A glutamate on one helix of a bacterial DUF3168 domain-containing protein stands out at this binding site, because the antibody's third heavy-chain loop, CDR-H3, gathers around it. The surrounding surface of this target is mostly helical and mixes charged, polar and hydrophobic side chains.

Target sequence: MNPKLAKWETRLHKLVREIDHHLENRYGDVWPLHPSRPKRGAAANPQYDGLFRVTAAFSAGYGSHLGPGYIVQIEIVTLSKVPADIREKIEQEAVDMLRAGLPEAFPGRELSVERDGPVFKIFGDLSID

The binder is an antibody Fv, and its starting sequence is: VH: QVQLQESGPGLVKPSQTLSLTCSFSGFSISKVFVMVGWIRQPSGKGLEWLAHINGEGNTYYNPSLKSRLTISKDTSKNQVSLKITSVTAADTAVYFCAHGRLLSSNFDYWGQGTLVTVSS VL: DIQMTQSTSSLSASVGDRVTITCRASQSITIDLNWYQQKPGKAVKLLIYYADKLASGVPSRFSGSGSGTDYTLTISSLQQEDFATYFCQQGDSLPRTFGQGTKLEIK

Folding the sequences together gives this model.
């Protein structure tokens, strides 16, 4: 892996983990966990425990009008029905945090966050200098 | 403008609990990605990170002292507190509180520090 | 725990000199390296974050470099107000750890 790319992804993963902590603190007890999920704190990586799985990965953007970028997914891991308006509220809180954290995580980069179908995409100045 | 000030007892007897308060202005501890931390410096020695608390209320402790440490915040008073139980002479130091940025993992604004001496 | 080593504890230099201070981590911290300045009677000041990013209000004569385990702080033209002790700190892992400090004395 390109060392500069690894540094970028490390910072993005820190941001994503803080978003996961926020959602778990606020909403982690609202629905029962999927039976396959460990309780919050049981896994080393918080994307593998608790109610929320928040992930980020690069996408070349094939078939997307936003093009290449980092795909951020927010999954509520439960068998319960989650009302659409509550899901949208939770997703908006996560997006607001993502936008607030990008300048600190990626100083001097012009980046945007928008919905791209069922996920959110970070796009803009992603050049590796 | 971000400002922080430590207050503490100055002198504490061995085995007692040391209580420190960080009072601050110019930021909210409830803001995402903000943290307030405690760092100490024994006379003529280096800096030792003790604990921090972030805007979500998550607490983190230096494992070498974690059973003795409790960090808490009072958002309405703009204060963060640290307690250290069962103090010894090794806890004599200048104690700093500092505003930090969670994602870049640094402390960008510091208080002036308060000296705490542990002596019988 | 990640140990941070500043091999030089004290350094003497003259105004106008180029000064380099080094810091080594016991394992890779990628670029999660911060530099601080401590002067007697003053609050500690953040100089550099992410190894090479200048903190707000810090003069451009300060710069940082490095990645992995080896990092440097450079003052390109030393000024009289730069007399201080300089600490590195890693932000990669808990516990957060600092170097022992390098005291810069101006001749």
């Amino acid at each position: 892996m390109n060392p500069k790319l690894a540094k970028w992804e490390t910072r993005l993963h820190k941001l994503v983990r803080e978003i996961d902590h926020h959602l778990e603190n606020r909403y982690g007890d609202v629905w029962p966990l999927h039976p396959s999920r460990p309780k919050r704190g049981a896994a080393a990586n918080p994307q593998y425990d608790g109610l929320f799985r928040v992930t980020a990965a690069f996408s070349a953007g094939y078939g997307s009008h936003l093009g290449p970028g980092y795909i951020v997914q927010i999954e509520i891991v439960t068998l319960s029905k989650v009302p659409a308006d509550i899901r949208e509220k939770i997703e908006q809180e996560a997006v607001d945090m993502l936008r607030a954290g990008l300048p600190e995580a990626f100083p001097g980069r012009e980046l945007s966050v928008e919905r791209d179908g069922p996920v959110f995409k970070i796009f803009g100045d992603l050049s590796i200098d | 403008q971000v400002q922080l000030q430590e207050s503490g007892p100055g002198l504490v007897k061995p085995s007692q609990t040391l209580s420190l308060t960080c009072s601050f202005s110019g930021f909210s501890i409830s803001k995402v990605f903000v943290m307030v931390g405690w760092i100490r410096q024994p006379s003529g020695k280096g800096l030792e990170w003790l604990a921090h608390i972030n805007g979500e209320g998550n607490t983190y402790y230096n494992p070498s002292l974690k059973s003795r440490l409790t960090i808490s915040k009072d958002t309405s008073k703009n204060q963060v507190s640290l307690k250290i139980t069962s103090v010894t002479a090794a806890d004599t130091a200048v104690y700093f509180c500092a505003h930090g940025r969670l994602l870049s993992s640094n402390f960008d604004y510091w208080g002036q520090g308060t000296l705490v001496t542990v002596s019988s | 725990d990640i140990q941070m080593t500043q091999s030089t504890s004290s350094l003497s230099a003259s105004v106008g000199d180029r000064v380099t201070i080094t810091c080594r981590a016991s394992q890779s911290i990628t670029i999660d390296l911060n530099w601080y300045q401590q002067k007697p009677g003053k609050a500690v000041k953040l100089l550099i974050y992410y190894a090479d990013k200048l903190a707000s209000g810090v003069p451009s004569r300060f710069s940082g470099s490095g990645s992995g385990t080896d990092y440097t702080l450079t003052i390109s033209s030393l000024q009289q107000e730069d007399f201080a002790t300089y600490f590195c700190q890693q932000g990669d892992s808990l516990p957060r750890t600092f170097g022992q400090g390098t005291k810069l004395e101006i001749k």

Residues are numbered sequentially along each chain, not by an antibody convention, and the target's glutamate is Glu104. Nothing here is measured experimentally: structures and binding effects alike are computational predictions. Each round makes a change to the parent, meaning the best design so far, and compares the result with it.

## Round 1

Is heavy-chain Ser104Glu predicted to be an improvement on the parent?

Prediction: No, it is a large step backward. In CDR-H3, Ser104 rests against target Glu104 and hydrogen-bonds to it through both backbone and side chain. The variant has no reliable modelled pose, so its contacts are unknown. A longer, negative side chain facing another negative charge is the likely trouble. The parent stays.

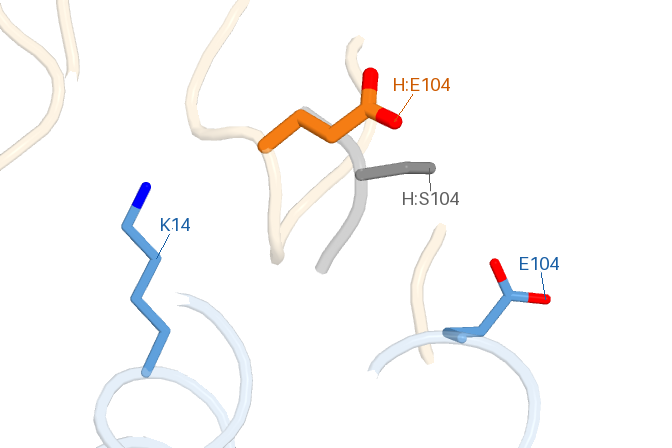
Heavy-chain Ser104Glu near target Lys14 and Glu104, with the old side chain gray, the new one orange and target residues blue. Throughout, dashed lines are the polar contacts of just the one model drawn; the description keeps to bonds found in a majority of the models.

## Round 2

Can you order heavy-chain Asn58Glu without worrying about losing binding?

Prediction: Yes, binding should improve. The asparagine in CDR-H2 only grazes target Asn25. Glutamate hydrogen-bonds to target His21 and Asn25 and also lies against the histidine. Its extra length probably brings good hydrogen-bond acceptors within reach of these polar side chains. This variant becomes the parent.

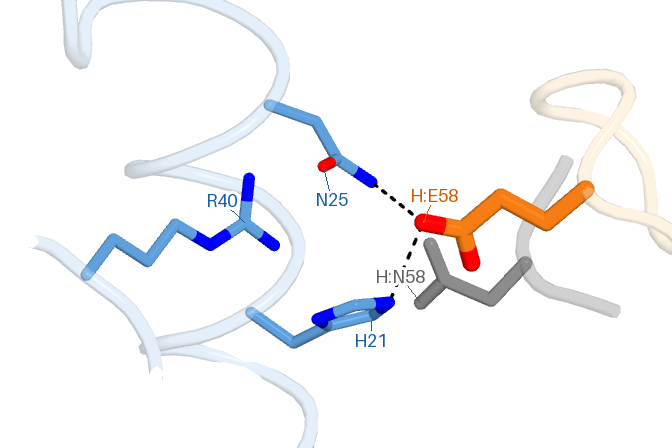
Heavy-chain Asn58Glu with target His21, Asn25 and Arg40.

## Round 3

Does heavy-chain Gly55Tyr raise binding?

Prediction: It does. Glycine has no side chain and makes no lasting contact from this CDR-H2 position, whereas tyrosine forms a hydrogen bond to target Glu18. The rigid ring plausibly spans the gap and presents its hydroxyl to the carboxylate. The change is carried forward alongside heavy-chain Glu58.

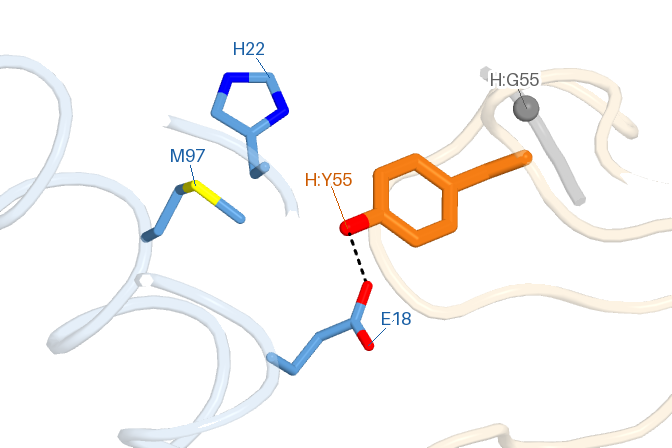
Heavy-chain Gly55Tyr with target Glu18, His22 and Met97.

## Round 4

Should heavy-chain Ser104Met be avoided?

Prediction: Yes, computed binding drops sharply. Methionine still touches target Glu104, but the serine's hydrogen bonds are gone. Next door, heavy-chain Leu103 loses its backbone hydrogen bond to target Glu104 and its packing against target Glu18 and Glu104. A longer side chain with no hydroxyl seems to unseat this stretch of the loop, and the serine is kept.

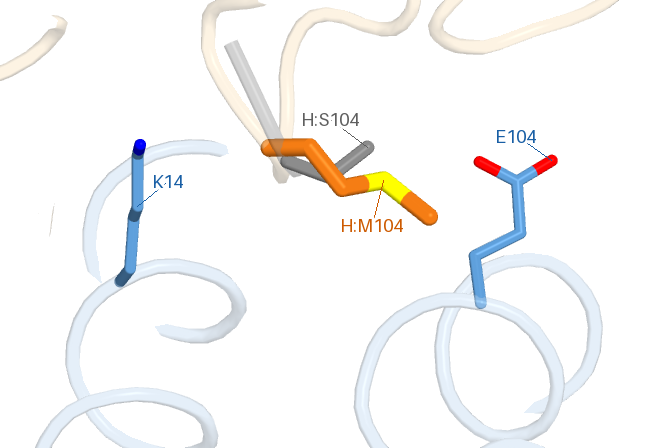
Heavy-chain Ser104Met with target Lys14 and Glu104.

## Round 5

Is the heavy-chain Tyr55Arg variant going to bind the target worse?

Prediction: Yes, much worse. Arginine might look like a natural partner for target Glu18, yet it finds no stable contact, and the tyrosine's hydrogen bond disappears. Light-chain Ile31 also loses its contact with target Arg11. An opposite charge nearby is apparently not enough when the side chain cannot settle against it. Tyrosine remains.

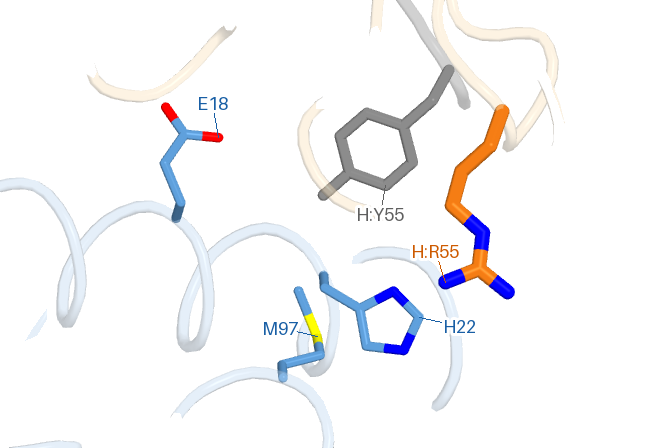
Heavy-chain Tyr55Arg with target Glu18, His22 and Met97.

## Round 6

Would you expect heavy-chain Phe33His to improve on the parent?

Prediction: No, it is a major setback. From CDR-H1, the phenylalanine nestles among target Leu15, Glu18, Met97, Ala100 and Gly101. The histidine variant cannot be placed on the target with confidence. Its smaller, more polar ring is presumably a poor match for this largely hydrophobic patch. The parent is unchanged.

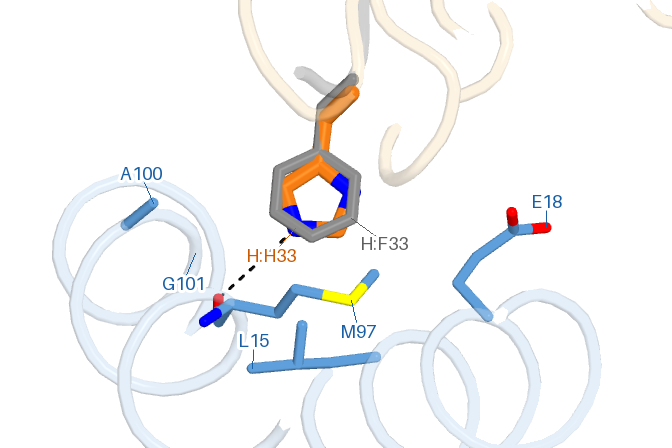
Heavy-chain Phe33His with target Leu15, Glu18, Met97, Ala100 and Gly101.

## Round 7

Can you choose heavy-chain Phe33Tyr without fear of losing binding?

Prediction: No, binding likely drops. Tyrosine touches the same target residues as phenylalanine and even adds a hydrogen bond to the backbone of target Met97. The contacts therefore do not explain the loss, though burying a hydroxyl here may cost more than the new bond returns. Phenylalanine stays.

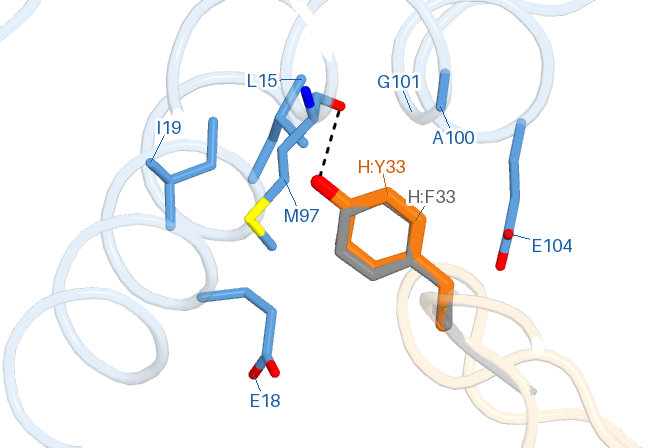
Heavy-chain Phe33Tyr with target residues including Leu15, Glu18, Met97, Ala100 and Gly101.

## Round 8

Would you say that heavy-chain Ser105His raises binding?

Prediction: It doesn't; it lowers it greatly. This CDR-H3 serine hydrogen-bonds to target Lys14, while histidine merely brushes the lysine. The compact hydroxyl probably accepts the bond at a distance and angle that the bulkier ring cannot reproduce. The change is dropped.

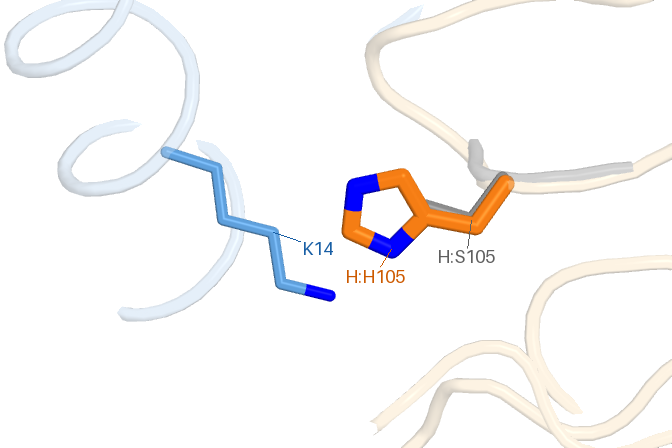
Heavy-chain Ser105His with target Lys14.

## Round 9

Is heavy-chain Ser104Lys a change to avoid?

Prediction: Yes, modelled binding falls steeply. Lysine lies against target Glu104 but forms no salt bridge and keeps none of the serine's hydrogen bonds. Heavy-chain Arg101 loses contact with that glutamate, and heavy-chain Leu103 loses its backbone bond to it as well as its packing on target Glu18.

Negative, neutral and positive replacements all fare badly here, which suggests that small size and hydrogen-bond geometry matter more than charge. The parent keeps its serine.

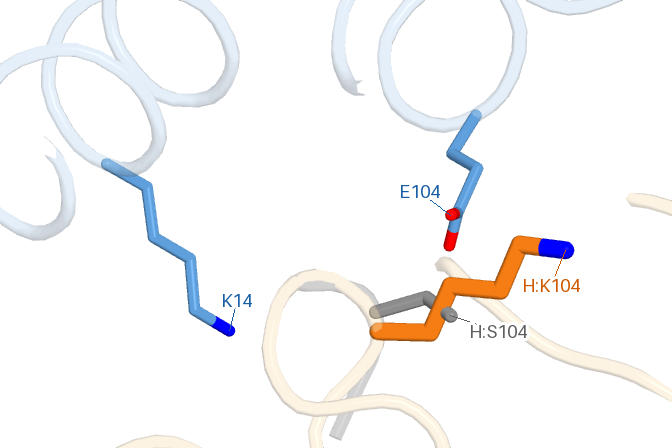
Heavy-chain Ser104Lys with target Lys14 and Glu104.

## Round 10

Will heavy-chain Glu56Thr make the antibody bind worse?

Prediction: Yes, worse. In the parent, this CDR-H2 glutamate leans on target His22 and hydrogen-bonds to target Asn25, although it sits near the like charge of target Glu18. Threonine removes that repulsion but makes no persistent contact, probably because it is too short. The lost contacts seem to outweigh the relief, and glutamate is retained.

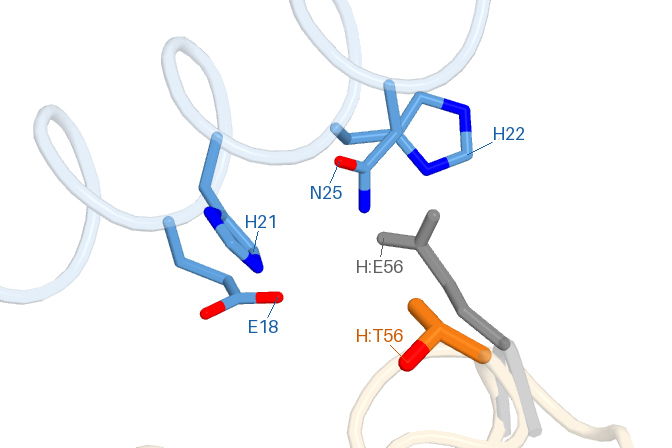
Heavy-chain Glu56Thr with target Glu18, His21, His22 and Asn25.

## Round 11

Does heavy-chain Leu102Tyr come out as an improvement on the parent?

Prediction: No, it falls far behind. Both leucine and tyrosine pack against target Glu18 from this CDR-H3 position, so the contacts offer no explanation. The larger, stiffer ring may simply be harder for the loop to accommodate. Leucine stays.

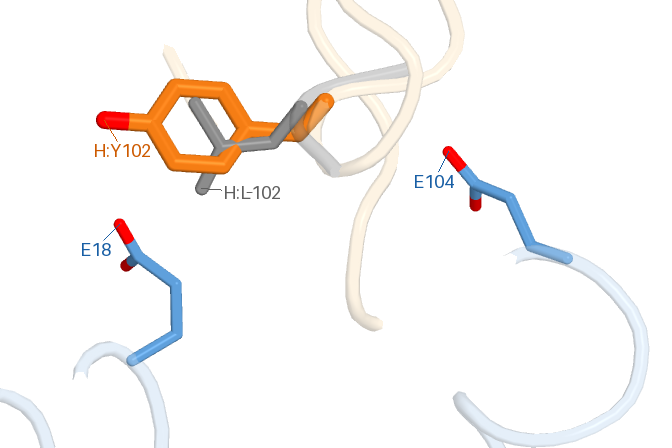
Heavy-chain Leu102Tyr with target Glu18 and Glu104.

## Round 12

Could you order light-chain Thr30Tyr and count on keeping binding?

Prediction: No, binding is expected to drop. This CDR-L1 threonine makes only glancing contact with target Thr10, and tyrosine makes no consistent contact at all. So small a difference hardly accounts for the result, but the added bulk evidently finds no partner at this edge of the site. The parent stands.

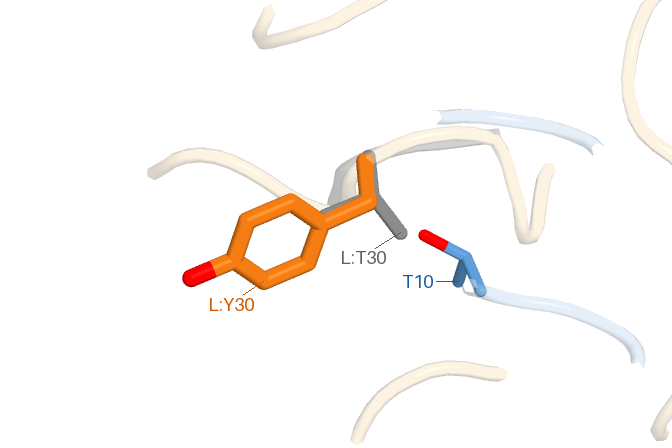
Light-chain Thr30Tyr with target Thr10.

## Round 13

Does heavy-chain Arg101Asn increase binding?

Prediction: It doesn't; it lowers it. Asparagine touches target Glu104 just as arginine does, but heavy-chain Leu103 and Ser104 lose their backbone hydrogen bonds to that residue. New packing of light-chain Ile31 on target Thr10, and of light-chain Asp32 on target Lys14, does not compensate. Arginine may help hold CDR-H3 in the shape those bonds need, and it is kept.

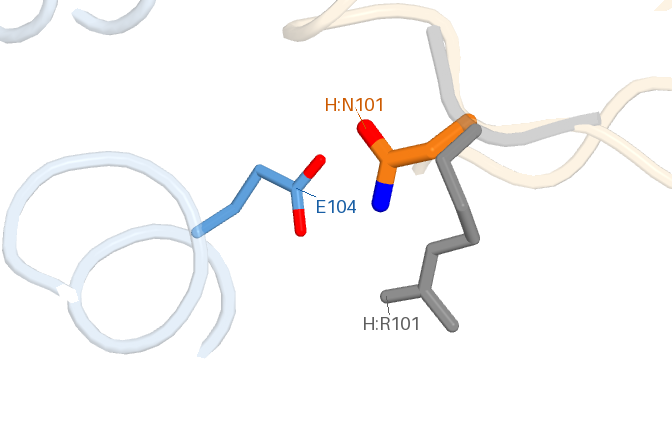
Heavy-chain Arg101Asn with target Glu104.

## Round 14

Should you steer clear of heavy-chain Glu58Gly?

Prediction: Yes, computed binding drops a long way. Glycine gives up the hydrogen bonds to target His21 and Asn25, along with the packing against the histidine. Light-chain Asp32 gains some packing on target Lys14, which is not enough. Together with round 2, this suggests that the position rewards a polar side chain long enough to reach the helix. Glutamate remains.

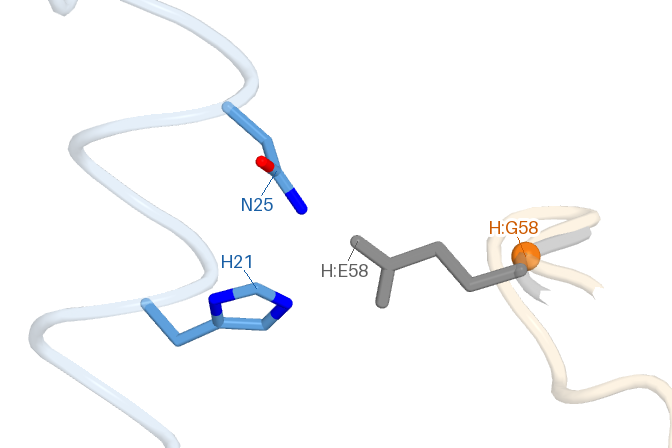
Heavy-chain Glu58Gly with target His21 and Asn25.

## Round 15

Is the heavy-chain Phe33Ile variant going to bind less well than the parent?

Prediction: Yes, far less well. No trustworthy pose emerges, so there are no new contacts to read. Isoleucine is hydrophobic, but its short, branched shape probably cannot cover the patch around target Leu15, Met97 and Gly101 as a flat ring does. With histidine and tyrosine also behind phenylalanine, both shape and nonpolar character appear to count. The change is discarded.

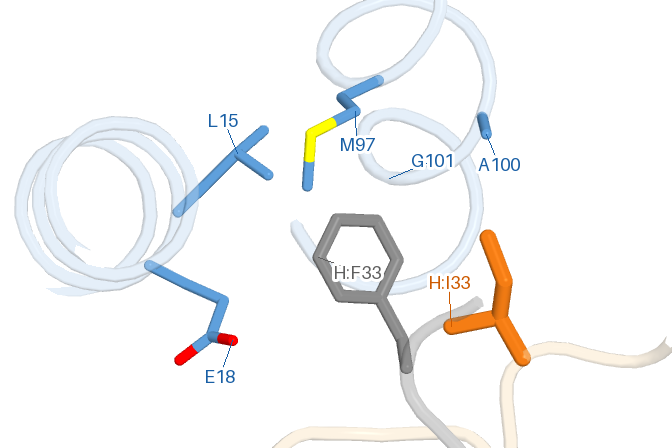
Heavy-chain Phe33Ile, laid onto the parent's pose, with target Leu15, Glu18, Met97, Ala100 and Gly101.

## Round 16

Is light-chain Lys53Val predicted to improve on the parent?

Prediction: Yes, it is an improvement. The CDR-L2 lysine holds a positive charge close to target Arg11, which is also positive. Valine removes that charge and sits against target Pro107, while light-chain Tyr50 picks up a contact with the proline that it lacks in the parent. Less repulsion and better nonpolar packing may both contribute, and this round cannot separate them. The change is carried forward.

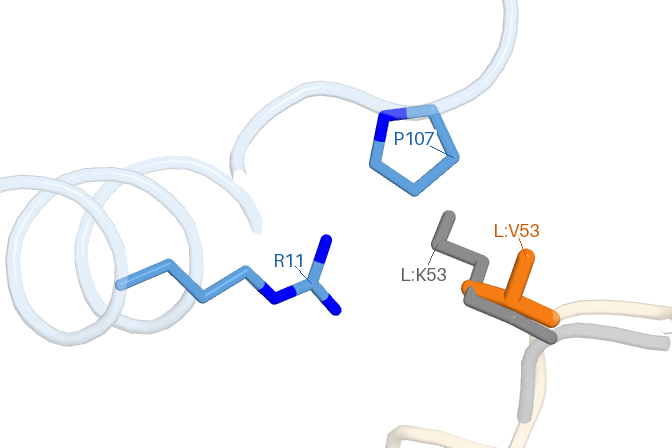
Light-chain Lys53Val with target Arg11 and Pro107.

## The best design

The top variant of the series combines heavy-chain Gly55Tyr + Asn58Glu with light-chain Lys53Val. It is predicted to bind far better than the start, and its interface is modelled with confidence.

Final sequence: VH: QVQLQESGPGLVKPSQTLSLTCSFSGFSISKVFVMVGWIRQPSGKGLEWLAHINYEGETYYNPSLKSRLTISKDTSKNQVSLKITSVTAADTAVYFCAHGRLLSSNFDYWGQGTLVTVSS VL: DIQMTQSTSSLSASVGDRVTITCRASQSITIDLNWYQQKPGKAVKLLIYYADVLASGVPSRFSGSGSGTDYTLTISSLQQEDFATYFCQQGDSLPRTFGQGTKLEIK

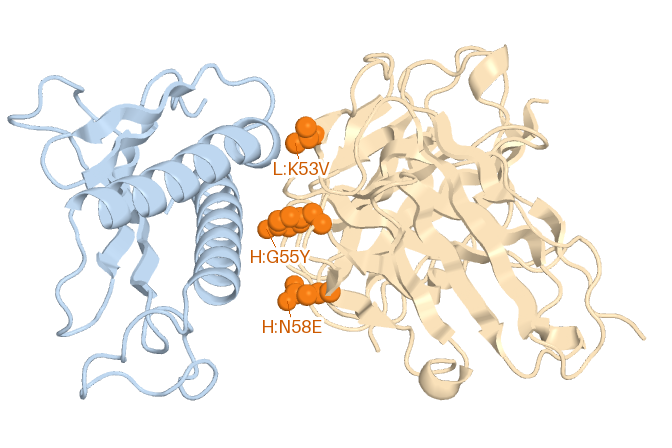
The whole final complex, with the target pale blue, the binder pale orange and the side chains that differ from the start as orange spheres.

## What this target wants

At the centre of the site, the predictions favor a nonpolar aromatic ring at heavy-chain position 33, covering the patch around target Leu15 and Met97. They also favor keeping CDR-H3 as it is. Small hydroxyl side chains at heavy-chain positions 104 and 105 bond to target Glu104 and Lys14, respectively. Heavy-chain Leu102 and Leu103 supply aliphatic packing, and heavy-chain Arg101 appears to support the loop's backbone bonds.

In CDR-H2, they favor polar side chains with reach: heavy-chain Tyr55 for target Glu18, and heavy-chain Glu56 and Glu58 for target His21, His22 and Asn25. At light-chain position 53, they favor a small hydrophobic residue beside target Pro107. Light-chain Asp32 and Asp52 form modelled salt bridges with target Lys14 and Lys7, though no round tests them.

The predictions argue against enlarging the CDR-H3 serines, shortening the CDR-H2 glutamates, putting tyrosine at heavy-chain position 102 or light-chain position 30, and leaving a positive charge beside target Arg11. They also caution against trading a well-placed hydrogen bond for a charge that merely looks complementary.